# Minibinder variants against ribosomal RNA small subunit methyltransferase E

The target was ribosomal RNA small subunit methyltransferase E from a Flavobacteriales bacterium.

Target sequence: MDQTKSYFSNKMNLFYSKNIFLKPQKLSKEESLHCIRVLRKKENDELFITEGKGIIYIAKITTIKNDLVNYSELTIHSKFNRKTNTHIFISLPKKRSRFEWFLEKVTEIGVDTISPLVCKNSEREKINFNRCQRILIAAIKQSKNHILPQLTEPILFKEAIKNQVGHAYLAHCYSSEKKIFKEVLLESKNPKKISLFIGPEGDFSKKELNFANAESIIPISLGQNILRTETAGIVGCNMINLLT

Starting binder: MKKKFEIFPNGKANLKGMTEEELEKLAKEIVKEFLKEFPGAEEEDVEVDMEDLKDYAEDDDPDEPYPELPNGFQFTLGDLELAAFEIEDEEDN

All structures and binding effects described here came from computation, not from experiment.

## D55->L and E86->D

As a result of D55->L and E86->D, predicted affinity decreased. In the binder's second helix, L55 rested against target R96 but gave up the salt bridge to target R124. In the fourth strand, the shorter D86 added hydrogen bonds yet sat near the like charge of target E30. Either change could have been responsible, and the starting design remained the template for the next variant.

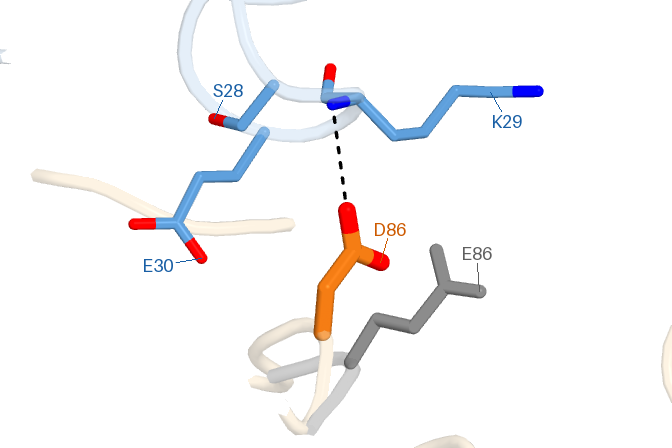
E86->D near target S28, K29 and E30, with the old side chain gray, the new one orange and target residues blue. Each close-up shows one of several predicted models, with close polar atoms joined by dashes; some don't hold up in repeat predictions, and the text doesn't count them.

## D59->N

Predicted affinity after D59->N stood above that of the template. Loop residue D59 had touched target K95 and hydrogen-bonded to target S97, whereas the neutral N59 only grazed target R124. The benefit may have been indirect, since binder D55 gained a salt bridge to target R96 and binder Y56 a hydrogen bond to target R131. This variant became the template.

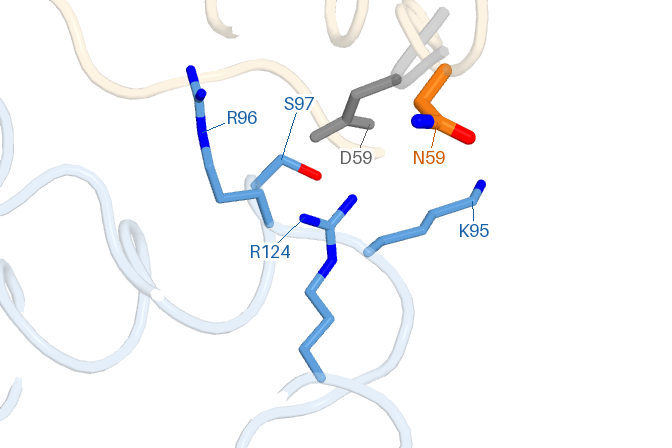
D59->N with target K95, R96, S97 and R124.

## L69->F

Once L69->F was made, the binder was expected to grip the target more loosely than the template did. The loop leucine had lain against target R134 and I135. Phenylalanine also reached target R131, but binder E6 lost its hydrogen bond to target N130. The larger ring may have disturbed the surrounding fit, and leucine was kept.

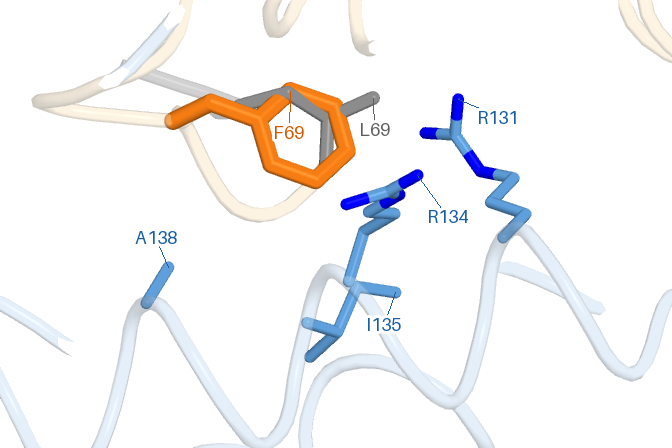
L69->F with target R131, R134, I135 and A138.

## E64->F

Following E64->F, the modelled complex was less stable. The loop glutamate had formed salt bridges with target K95 and R228, while phenylalanine lay against target S97, R98, W101 and E230. Binder Y56 also lost its hydrogen bond to target R131. Aromatic packing apparently could not repay the lost polar contacts, and the change was dropped.

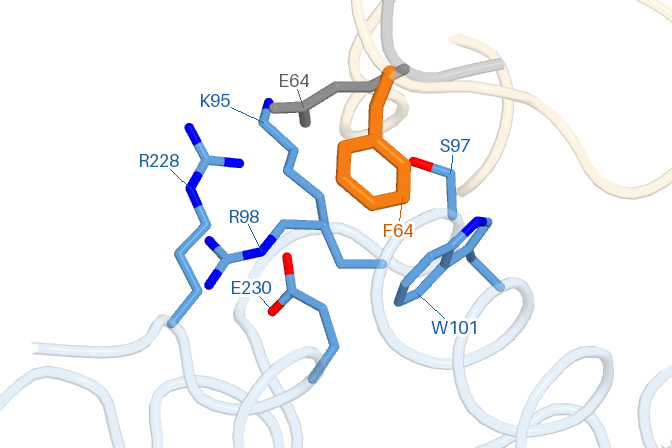
E64->F with target K95, S97, R98, W101, R228 and E230.

## F8->L

The F8->L variant showed greatly reduced predicted binding. From the binder's first strand, F8 had covered target N130 and R131, but leucine only brushed target R131 and R134. Binder E6 and E86 lost hydrogen bonds as well. Hydrophobicity alone seemed insufficient without the reach and flat face of the ring, so F8 stayed.

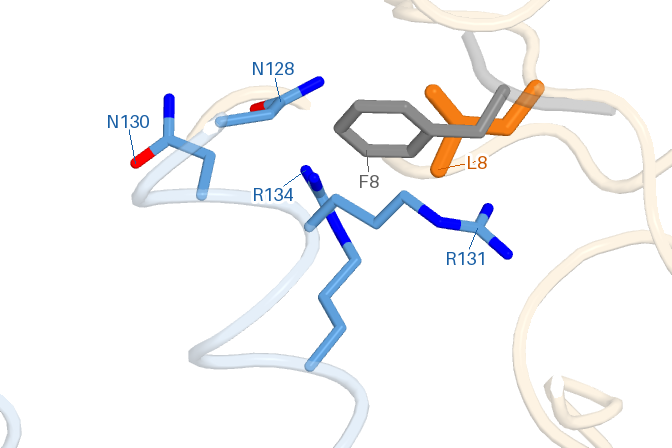
F8->L with target N128, N130, R131 and R134.

## P67->Y

As a result of P67->Y, predicted affinity fell sharply. The loop proline had sat against target E100. The variant could not be placed reliably on the target, leaving the tyrosine's contacts unknown, and it was discarded.

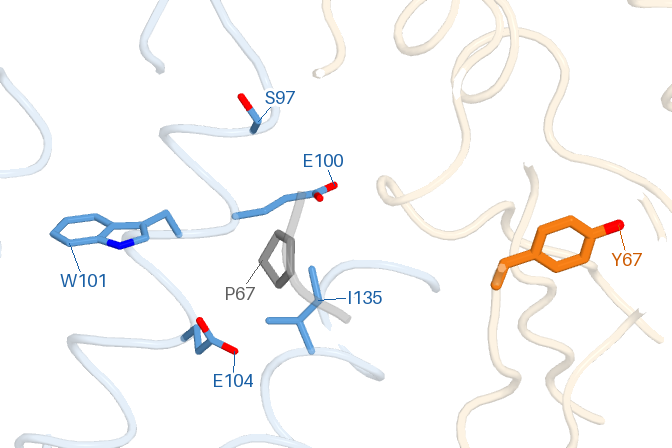
P67->Y, with the variant laid onto the earlier design's pose, near target S97, E100, W101, E104 and I135.

## P67->I

Computed affinity after P67->I stood far below that of the template, again without a trustworthy binding position. Since both an aromatic and a branched aliphatic residue fared badly, proline's restriction of the backbone may have mattered beyond its contact with target E100. P67 was retained.

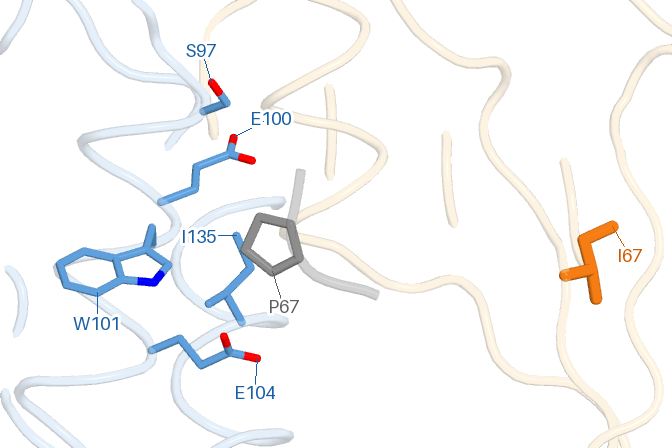
P67->I, with the variant laid onto the earlier design's pose, near target S97, E100, W101, E104 and I135.

## E6->F

With E6->F in place, the binder was predicted to hold the target about as tightly as the template did. This first-strand position exchanged a hydrogen bond to target N130 for packing against the same residue, while binder Y56 and P70 lost contacts. The glutamate's hydrogen bond appeared replaceable, but the change was not carried forward.

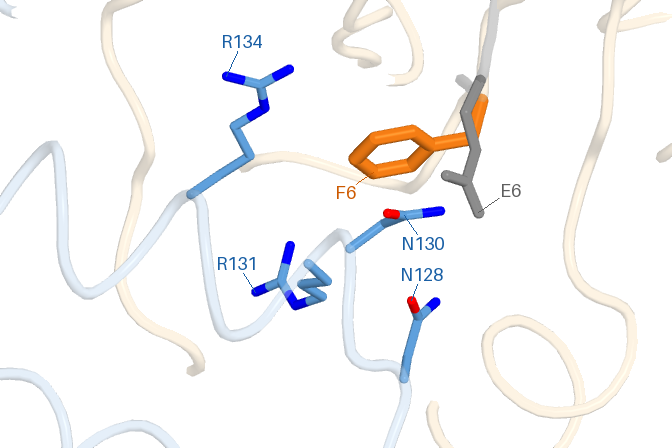
E6->F with target N128, N130, R131 and R134.

## P9->V and N71->D

Following P9->V and N71->D, the complex was predicted to be more stable. In the first strand, V9 preserved proline's backbone hydrogen bond to target R131. At loop position 71, aspartate turned a hydrogen bond with target K141 into a salt bridge and also touched target A138. Charge pairing was a plausible contributor, although neither change was tested alone. Both entered the template.

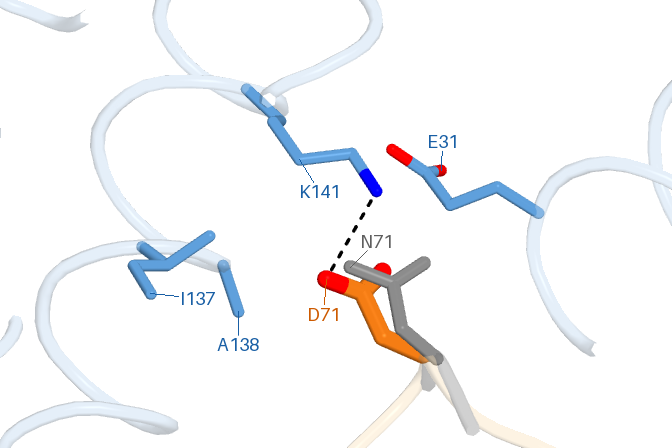
N71->D with target E31, I137, A138 and K141.

## E90->K

The E90->K variant showed essentially unchanged predicted binding. Near the binder's C-terminus, E90 had only skimmed target L22, and lysine found no lasting partner. The position was probably too peripheral for a charge reversal to matter, and the template stayed as it was.

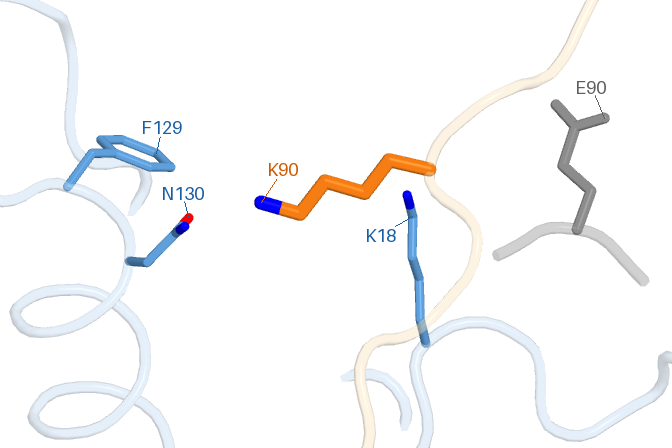
E90->K, with the old binder laid onto the new pose, near target K18, F129 and N130.

## E91->N

Predicted affinity held after E91->N. This tail glutamate had made glancing contact with target L22, K23 and P24, while asparagine made no consistent contact. There seemed to be little to lose here, and the change was not adopted.

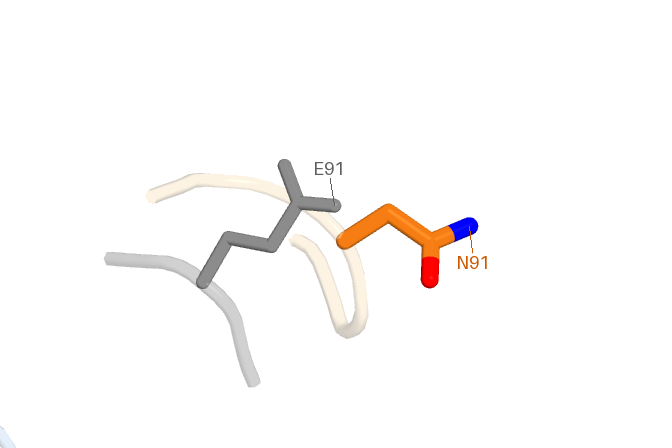
E91->N, with the old binder laid onto the new pose and no target residue close enough to draw.

## F85->I

Modelled affinity after F85->I stood far below that of the template. In the fourth strand, F85 had pressed against target E30 and R134, whereas isoleucine reached only R134. The binder shifted, separating its F8 from target N130 and its F38 from target K29. The broad ring probably helped to seat the binder, and it was kept.

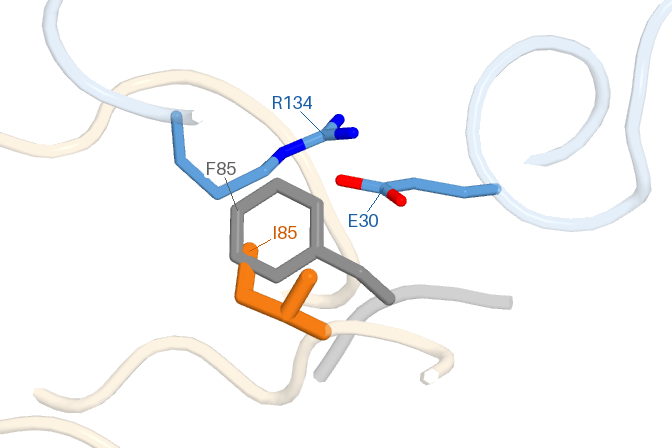
F85->I with target E30 and R134.

## Y56->K and E88->A

Once Y56->K and E88->A were made, the predicted grip was much looser than the template's. In the second helix, Y56 had leaned on target R96 and hydrogen-bonded to target R131, and lysine instead put a positive charge beside R131. Loop residue A88 lost the glutamate's hydrogen bond to the backbone of target K18, and the binder moved on the target. Repulsion was a likely factor, but the effects could not be separated. Neither change was kept.

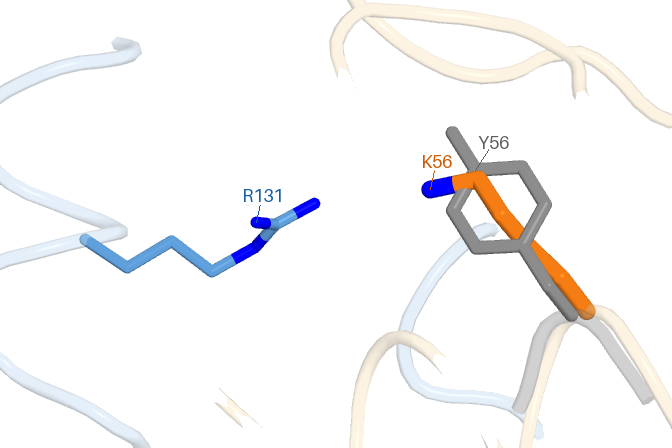
Y56->K, with the old binder laid onto the new pose, beside target R131.

## D60->N

Following D60->N, the computed complex was about equally stable. Neither side chain at this loop position engaged the target consistently, and gains and losses elsewhere apparently balanced out. Unlike the same substitution at binder position 59, it did not enter the template.

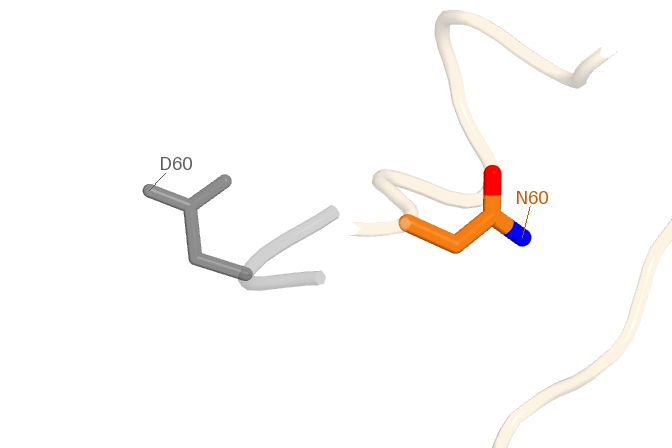
D60->N, with the old binder laid onto the new pose and no target residue close enough to draw.

## D55->Y

The D55->Y variant showed about the same predicted binding as the template. From the second helix, D55 had formed salt bridges with target R96 and R124. Tyrosine stayed against R96 and hydrogen-bonded to its backbone, while binder P65 and P67 gained contacts. These may have offset the lost charge pairing, and D55 stayed.

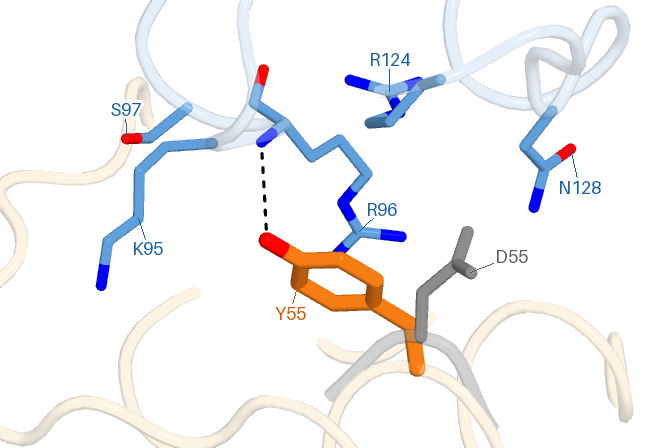
D55->Y with target K95, R96, S97, R124 and N128.

## D71->Y

As a result of D71->Y, predicted affinity increased. The binder loop lost its salt bridge to target K141, but tyrosine spread along the target helix over R134, I137, A138 and K141 and hydrogen-bonded to the backbone of R134. Binder F38 and P39 also gained contacts with target E30 and K29, respectively. A large ring with a polar tip seemed to suit this partly nonpolar surface better than a small acid, and the variant became the template.

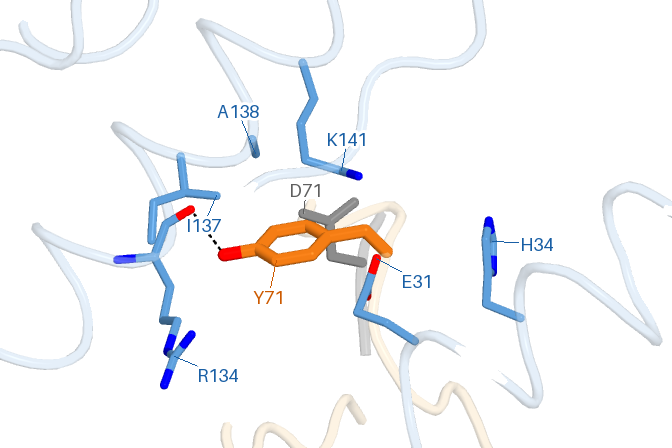
D71->Y with target E31, H34, R134, I137, A138 and K141.

## L69->F alongside Y71

Predicted affinity after L69->F stood far below that of the updated template. As before, the ring added target R131 to leucine's contacts with target R134 and I135. This time binder E64 let go of target S97, and binder P39 lost its backbone hydrogen bond to target K29. Crowding was possible, though the contacts did not clearly explain the size of the drop. L69 was retained.

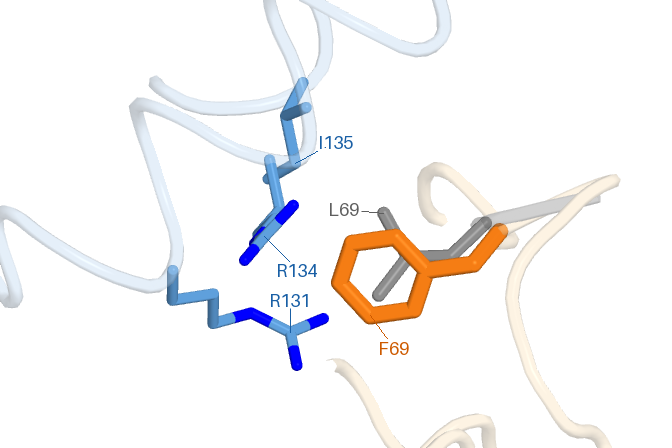
L69->F with target R131, R134 and I135.

## Final design: P9->V, D59->N and N71->Y

The best design carried V9, N59 and Y71, the last reached by way of D71. It was predicted to bind far better than the starting design, and its interface was modelled with confidence.

Final binder: MKKKFEIFVNGKANLKGMTEEELEKLAKEIVKEFLKEFPGAEEEDVEVDMEDLKDYAENDDPDEPYPELPYGFQFTLGDLELAAFEIEDEEDN

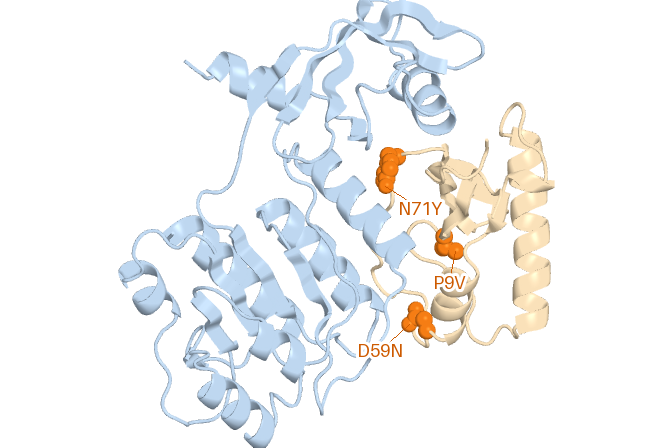
The final complex, with the target pale blue, the binder pale orange and side chains that differ from the start as orange spheres.

## What the predictions favored

Along the target helix from N130 to K141, the predictions favored aromatic side chains at binder positions 8, 71 and 85, but leucine over phenylalanine at 69. Around the target's basic K95, R96 and R131, the best design used acidic D52, D55 and E64 together with the hydrogen-bonding ring of Y56, although tyrosine served about as well at 55. In the binder loop, neutral asparagine was preferred to aspartate at 59, and proline was preferred at 67. The changes tried at binder positions 6, 60, 90 and 91 made little difference.

The predictions argued against trading binder F8 or F85 for smaller aliphatic residues, replacing P67, or putting phenylalanine at 64 or 69. Less certainly, because the evidence came from paired changes, they also argued against placing a positive charge beside target R131.